The target is the catalytic subunit of molybdopterin synthase: MAAPVTVRVQRDDFDIAAEVSALCRARTDIGAVVTFSGLCRDEAGALSALELEHYPGMAEAEIERICHEAVERFGLQAATAIHRFGRMEPGANIVLVATASPHRQAAFDGANFIMDFLKTSAPFWKKEHHADGSAGDWVSAKDADDAARDRWTRR

The starting design is a 64-residue minibinder: MKVLPNISTLDGVKHEDIEVDKDSLTDEELEELADELLREYNAYMVGYKVIRNGEEELFLAEAQ

Computed backbone of the complex, before any changes:
């Protein structure tokens, strides 16, 4: 049977421990689990909320594609990716990636592979809301220096 | 007006902010822009967020 891939793009929060338990459910052949969680980080009290939006169905499909690719490339036993959208306040969960493998390195590589996609190719738009009641513009949800980093890391 | 494409390629989703010299685009014009992006990036899908005067719309175009 193919390794299970669970992908959800949702407004509601998620329970990290429950998701890790589900990832490992009813099996004894998993040797490693790697978990990454991304949180909404404040900028010295200036941020009242981060708002994320996606085209319904598109984000799910893209994240599923990359999770299935990670399973194939690294021989993962399972992968879970959960990404939130909507308004999130500082400290709130944004994203969970969890991978399972017989071996430590593959679980790390799989999680990194999925997170590199989410950091550089996130299928989301973002808007920042500020404590003074103002808001920034909608922009693509990606790391500010993606192009510069990609350019130099190839050399 | 501003268009924020999420461009789905086999190497990942690409982003390219586009300024358009119009106040709005018709569905046909958005499809033409999508066809151009699909070909340029060898992509299979483009999702747009379109922003003008604080109003937001979402559109999807797929390669056939």
């Amino acid at each position: 049977m193919a390794a299970p891939v669970t992908v959800r793009v949702q407004r509601d929060d998620f329970d990290i421990a429950a998701e890790v338990s589900a990832l490992c459910r009813a099996r004894t052949d998993i040797g490693a689990v790697v978990t990454f969680s991304g949180l909404c980080r404040d900028e010295a009290g200036a941020l009242s909320a981060l708002e994320l939006e996606h085209y319904p169905g598109m984000a799910e499909a893209e994240i599923e594609r990359i999770c299935h690719e990670a399973v194939e490339r690294f021989g993962l036993q399972a992968a879970t990716a959960i990404h939130r959208f909507g308004r999130m306040e500082p400290g709130a969960n944004i994203v969970l990636v969890a991978t399972a493998s017989p071996h430590r390195q593959a679980a790390f590589d799989g999680a990194n592979f999925i997170m590199d996609f989410l950091k550089t190719s996130a299928p989301f738009w973002k808007k920042e809301h500020h404590a003074d009641g103002s808001a920034g513009d909608w922009v693509s949800a990606k790391d500010a220096d993606d192009a510069a980093r990609d350019r130099w890391t190839r050399r | 007006m501003k268009v924020l494409p999420n461009i789905s390629t086999l190497d990942g989703v690409k982003h390219e902010d586009i300024e358009v010299d119009k106040d709005s685009l018709t569905d046909e014009e958005l499809e033409e822009l999508a066809d151009e992006l699909l070909r340029e990036y060898n992509a299979y899908m483009v999702g747009y967020k379109v922003i003008r005067n604080g109003e937001e719309e979402l559109f999807l175009a797929e390669a056939q």

The site centres on a target strand bearing Trp125, which makes a backbone hydrogen bond with the binder's first strand. Around it lie the target's Glu53, loops carrying Tyr55, Pro123, Trp138 and Ser140, and a helix presenting Met58, Glu62 and Arg65. All structures and outcomes here are computed predictions, not measurements. Each mutant is made from, and compared with, the incumbent, the best design so far.

Does serine 8 to lysine strengthen the binder's hold on the target? No, predicted binding gets weaker. Ser8, on the first strand, hydrogen bonds to target Glu62, whereas the lysine cannot be placed reliably. A short hydroxyl side chain may fit here better than a long, flexible one, even one of complementary charge.

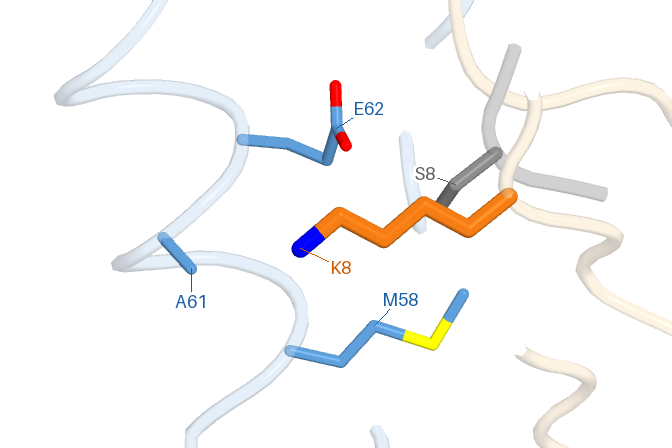
Serine 8 to lysine near target Met58, Ala61 and Glu62, with the old side chain gray, the new one orange and target residues blue. Dashes in these pictures mark polar contacts in a single prediction; the text goes by what most predictions agree on, which may be fewer bonds.

Is tyrosine 44 to phenylalanine expected to enhance or reduce affinity? It is expected to do neither. Without its hydroxyl, this third-strand residue loses its hydrogen bonds and packing with target Glu62 and Arg65. Binder Ser8 and Thr9 pick up contacts with that pair, which may compensate.

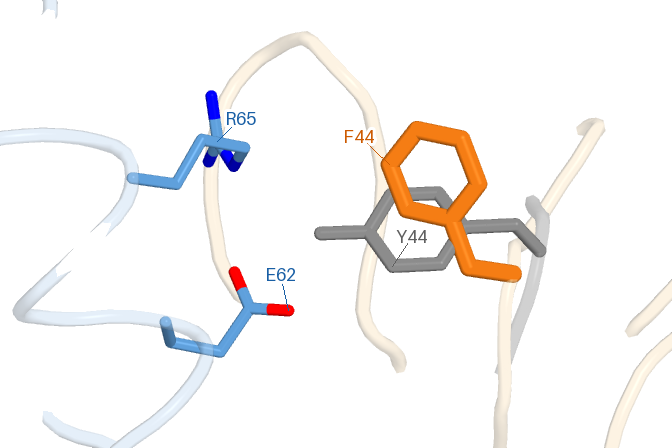
Tyrosine 44 to phenylalanine, with target Glu62 and Arg65.

Does asparagine 6 to methionine tend to improve or spoil binding? In the prediction it seems to do neither. Asn6, on the first strand, rests against target Met58, Pro123 and Trp125. The methionine's placement is uncertain, so the contacts cannot explain the tolerance.

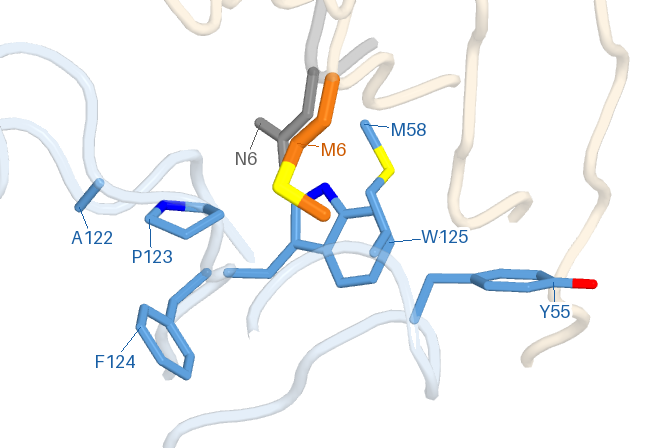
Asparagine 6 to methionine, with target residues including Met58, Pro123 and Trp125.

Does glycine 47 to alanine tighten the binder's grip? Yes, predicted binding is far stronger, and this mutant becomes the incumbent. The third-strand glycine only grazes target Met58 and Trp125, while alanine nestles against target Tyr55 and Met58. Its methyl group probably fills a hydrophobic gap, and it may also steady the strand. Elsewhere, binder Lys2 gains a salt bridge to target Asp137, and binder Asp17 gains packing and a hydrogen bond with target Ser140.

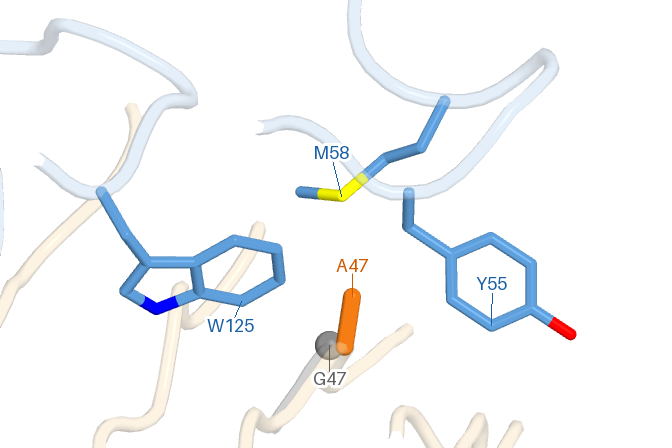
Glycine 47 to alanine, with target Tyr55, Met58 and Trp125.

Is glutamate 56 to valine expected to raise or lower affinity? It is expected to lower it sharply. Glu56, on the fourth strand, forms a salt bridge with target Lys127 and both hydrogen bonds to and lies against target Trp138. Valine scarcely reaches that tryptophan, and binder Asp17 stops packing against target Ser140. These changes do not establish whether the cost comes from removing glutamate or from introducing valine.

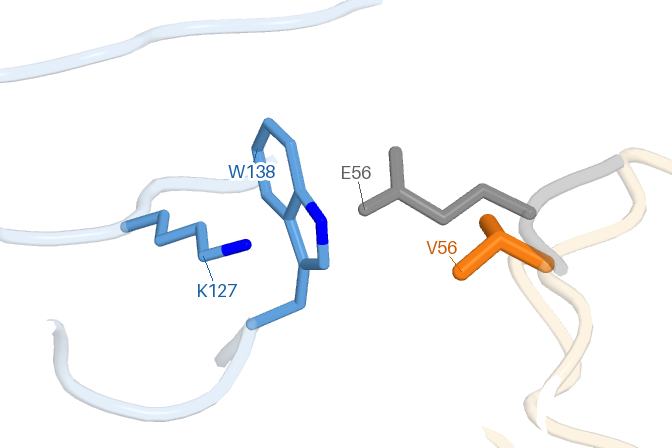
Glutamate 56 to valine, with target Lys127 and Trp138.

Do glutamate 56 to serine and phenylalanine 59 to arginine together improve or spoil binding? They are predicted to improve it, and both edits enter the incumbent. Serine keeps no lasting target contact, its fourth-strand neighbour at 59 only brushes target Tyr55 before and after, and binder Asp17 again loses its packing. The contacts do not explain the gain, and neither edit can be credited alone. In this combination, though, the salt bridge to target Lys127 is dispensable.

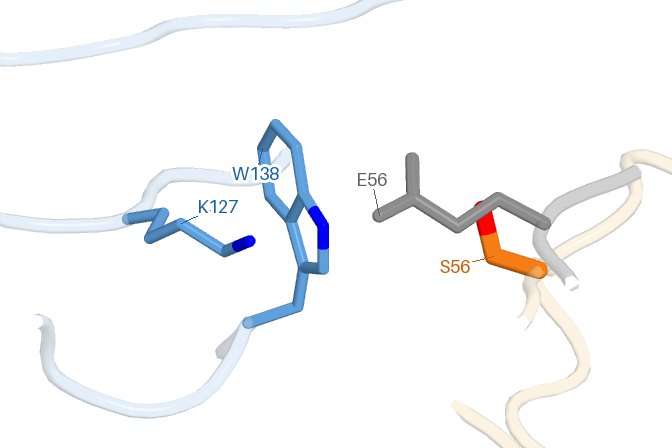
Glutamate 56 to serine, with target Lys127 and Trp138.

Does proline 5 to alanine strengthen the hold on the target? Yes, modelled binding strengthens, and the edit is carried forward. Both residues make only glancing contact from the first strand. However, binder Asp17 and Leu58 now pack against target Ser140 and Glu53 respectively, while binder Asn6 loses a hydrogen bond to the backbone of target Phe124. Proline restricts the backbone, so removing it may let the sheet settle more comfortably.

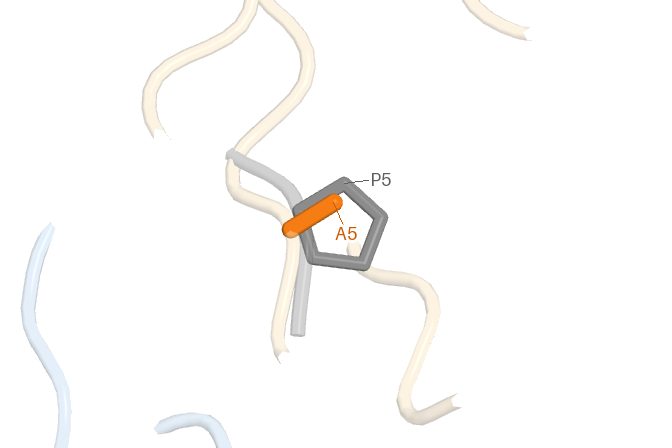
Proline 5 to alanine, with no target residue near enough to be drawn.

Is leucine 10 to phenylalanine expected to be affinity-enhancing or affinity-reducing? It is expected to be neither. This loop position only skims target Arg65 with either side chain, so the ring apparently finds little to engage.

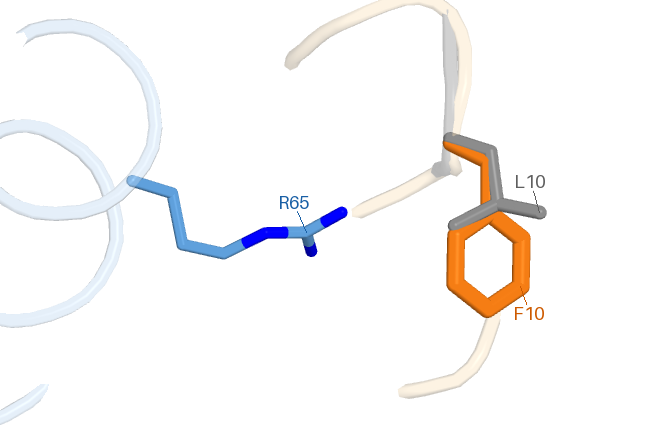
Leucine 10 to phenylalanine, with target Arg65.

Does leucine 60 to glutamine tend to help or harm binding? It is predicted to harm it. Both side chains reach from the fourth strand to target Tyr55, and the mutant even adds packing from binder Asn6 and Met45. A polar amide is probably a poorer partner for that aromatic ring than leucine's hydrocarbon.

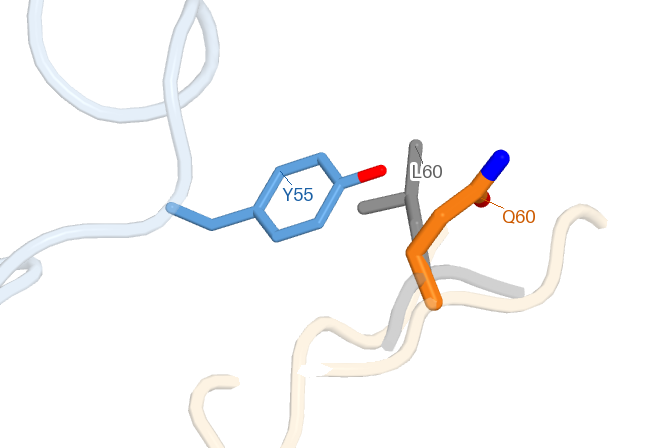
Leucine 60 to glutamine, with target Tyr55.

Does asparagine 6 to glutamine make the binder hold more firmly? No, computed binding gets weaker. The longer amide keeps contact with target Pro123 and Trp125, and also meets target Phe124 and hydrogen bonds to its backbone. Meanwhile, packing is lost between binder Ala47 and target Trp125, and between binder Asp17 and target Ser140. The local gain may come at the expense of the wider fit.

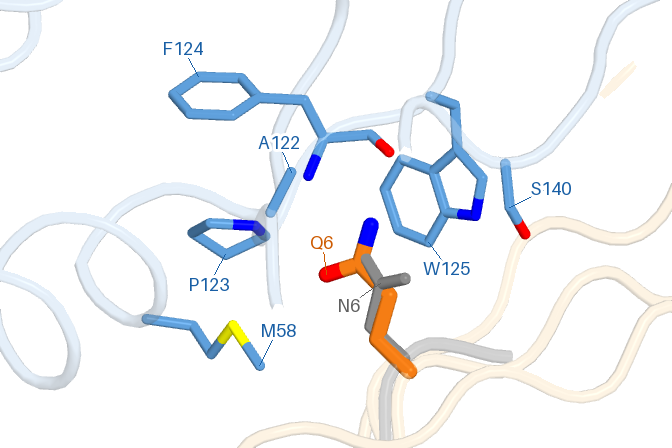
Asparagine 6 to glutamine, with target residues including Pro123, Phe124 and Trp125.

Is glutamate 16 to aspartate expected to enhance or reduce affinity? Neither effect is expected. The second-strand glutamate hardly contacts target Ser140, while the aspartate forms a salt bridge with target Arg154, as does binder Glu40. Such pairs may earn little at an interface's edge, where water competes for the charges.

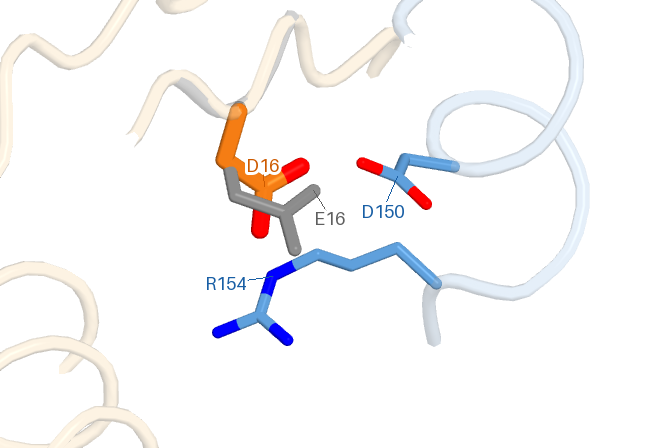
Glutamate 16 to aspartate, with target Asp150 and Arg154 and the old binder laid onto the new pose.

Does leucine 58 to isoleucine improve or spoil binding? It is predicted to spoil it badly. Either isomer sits on the fourth strand against target Glu53, Tyr55 and Trp125. Yet binder Val13 loses its packing with target Met58, and binder Asp17 loses packing and a hydrogen bond with target Ser140. Branching closer to the backbone may disturb a snug fit enough to shift distant contacts.

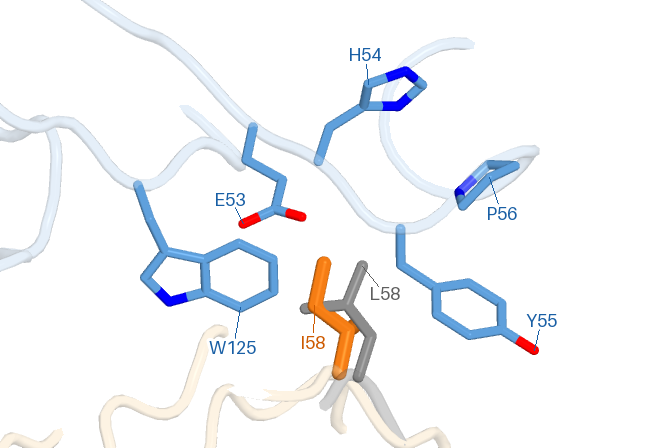
Leucine 58 to isoleucine, with target residues including Glu53, Tyr55 and Trp125.

Does leucine 10 to tyrosine strengthen the binder's hold? No, predicted binding stays roughly where it was. Like phenylalanine, tyrosine makes only marginal contact with target Arg65, which suggests that this loop side chain contributes little.

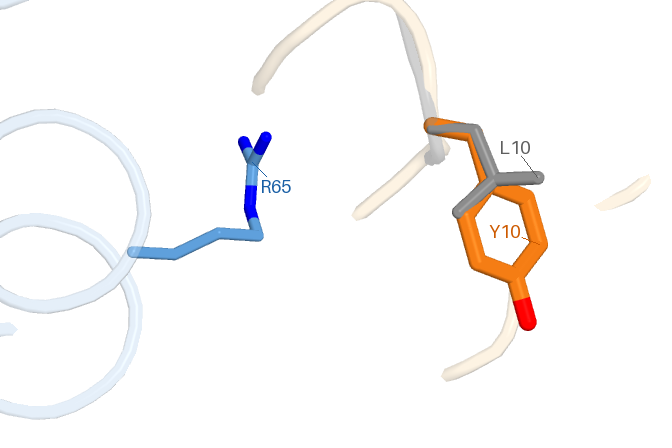
Leucine 10 to tyrosine, with target Arg65.

Is leucine 4 to glutamine expected to raise or lower affinity? A large drop is expected. Leu4, on the first strand, tucks against target Trp125, Trp138 and Val139. Glutamine keeps the backbone hydrogen bond to Trp125 and adds one to the backbone of Trp138, but loses Val139. Binder Lys2, Val13 and Asp17 also give up contacts. The extra bond probably cannot repay the cost of placing a polar group in a hydrophobic patch.

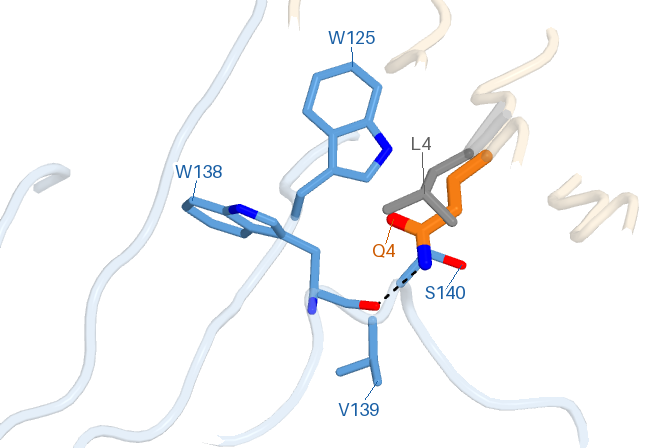
Leucine 4 to glutamine, with target Trp125, Trp138, Val139 and Ser140.

Do alanine 5 to proline and valine 13 to methionine together help or harm binding? They are predicted to harm it. On the second strand, methionine retains valine's contacts with target Met58, Glu62 and Ser121 and adds Pro123. Proline stays at the fringe, while binder Asp17 and Ala47 lose packing with target Ser140 and Trp125 respectively. The earlier result at position 5 makes proline a plausible cause, but methionine's own effect is unknown.

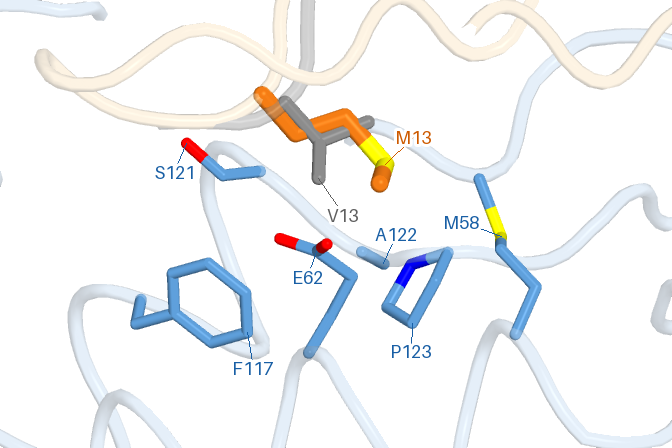
Valine 13 to methionine, with target residues including Met58, Glu62, Ser121 and Pro123.

Does isoleucine 51 to valine tighten the grip on the target? No, modelled binding stays about level. Shortening this third-strand side chain removes most of its contact with target Trp138, so that contact appears to matter little.

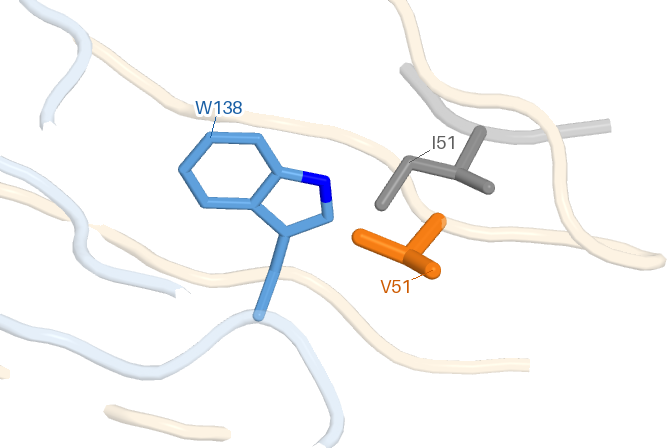
Isoleucine 51 to valine, with target Trp138.

Is lysine 49 to glutamate expected to enhance or reduce affinity? It is expected to reduce it greatly. Both third-strand side chains lie against target Trp125 and Trp138, but the edit breaks a salt bridge to target Glu53, and binder Asp17 loses its packing too. Replacing that glutamate's positive partner with another negative charge is the likely cause.

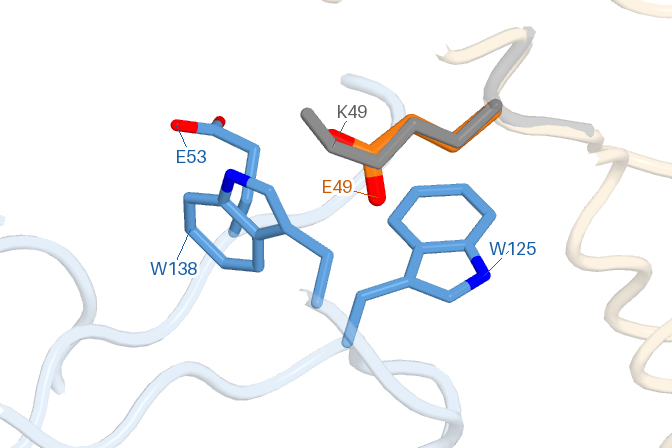
Lysine 49 to glutamate, with target Glu53, Trp125 and Trp138.

Does tyrosine 44 to arginine tend to improve or spoil binding? As modelled, it seems to do neither. Tyrosine's hydrogen bonds give way to a salt bridge with target Glu62, and binder Val13 gains contact with target Pro123. The new charge also sits near target Arg65, so attraction and repulsion may cancel.

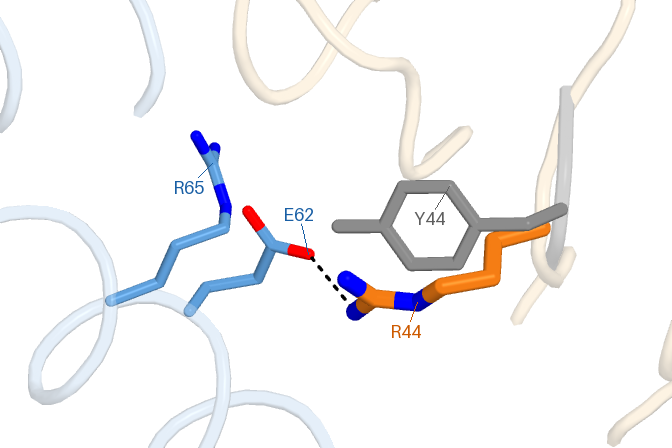
Tyrosine 44 to arginine, with target Glu62 and Arg65.

Does leucine 4 to phenylalanine strengthen the binder's hold? No, predicted binding gets far weaker. Phenylalanine keeps the backbone hydrogen bond and still meets target Trp125, Trp138 and Val139, so the contacts alone do not explain the loss. Together with the glutamine result, this suggests that the patch needs leucine's size and shape as well as its hydrophobicity.

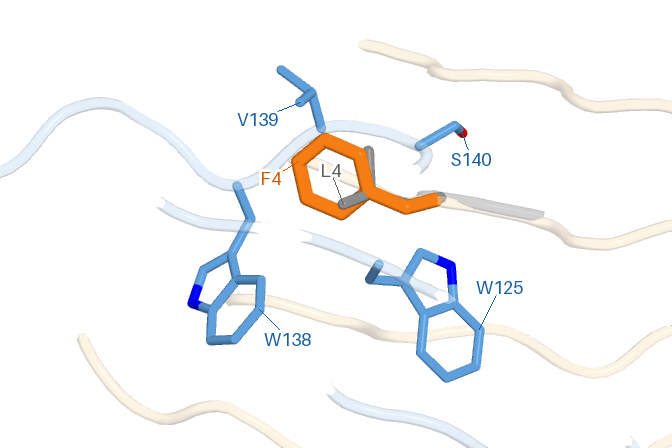
Leucine 4 to phenylalanine, with target Trp125, Trp138, Val139 and Ser140.

The best design overall carries proline 5 to alanine, glycine 47 to alanine, glutamate 56 to serine and phenylalanine 59 to arginine. It is predicted to bind far better than the starting design, and its interface is modelled with confidence.

Its sequence is: MKVLANISTLDGVKHEDIEVDKDSLTDEELEELADELLREYNAYMVAYKVIRNGESELRLAEAQ

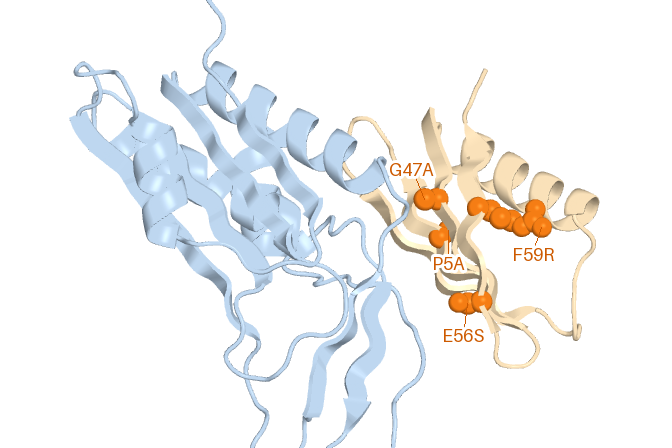
The whole final complex, with the target pale blue, the binder pale orange and the side chains that differ from the start as orange spheres.

For this target, the predictions favor closely fitted aliphatic side chains around its Tyr55, Met58, Trp125 and Trp138. On the binder, that means leucine at 4, 58 and 60, and alanine in preference to glycine at 47. They also favor lysine at 49 to pair with target Glu53, and serine over lysine at 8, facing target Glu62. In the final model, backbone hydrogen bonds join binder Leu4 to target Trp125 and binder Val13 to target Ser121, while binder Lys2, His15 and Asp17 engage the target loop from Asp137 to Lys142, though these last three positions are untested.

The predictions argue against glutamine at binder positions 4, 6 or 60, phenylalanine at 4, proline at 5, glutamate at 49, valine at 56 and isoleucine at 58. Serine at 56 is supported only in company with arginine at 59. Positions 10, 16, 44 and 51 tolerate the edits tried without benefiting. Overall, a good fit over the target's hydrophobic centre appears to count for more in predicted binding than added hydrogen bonds or salt bridges at its rim.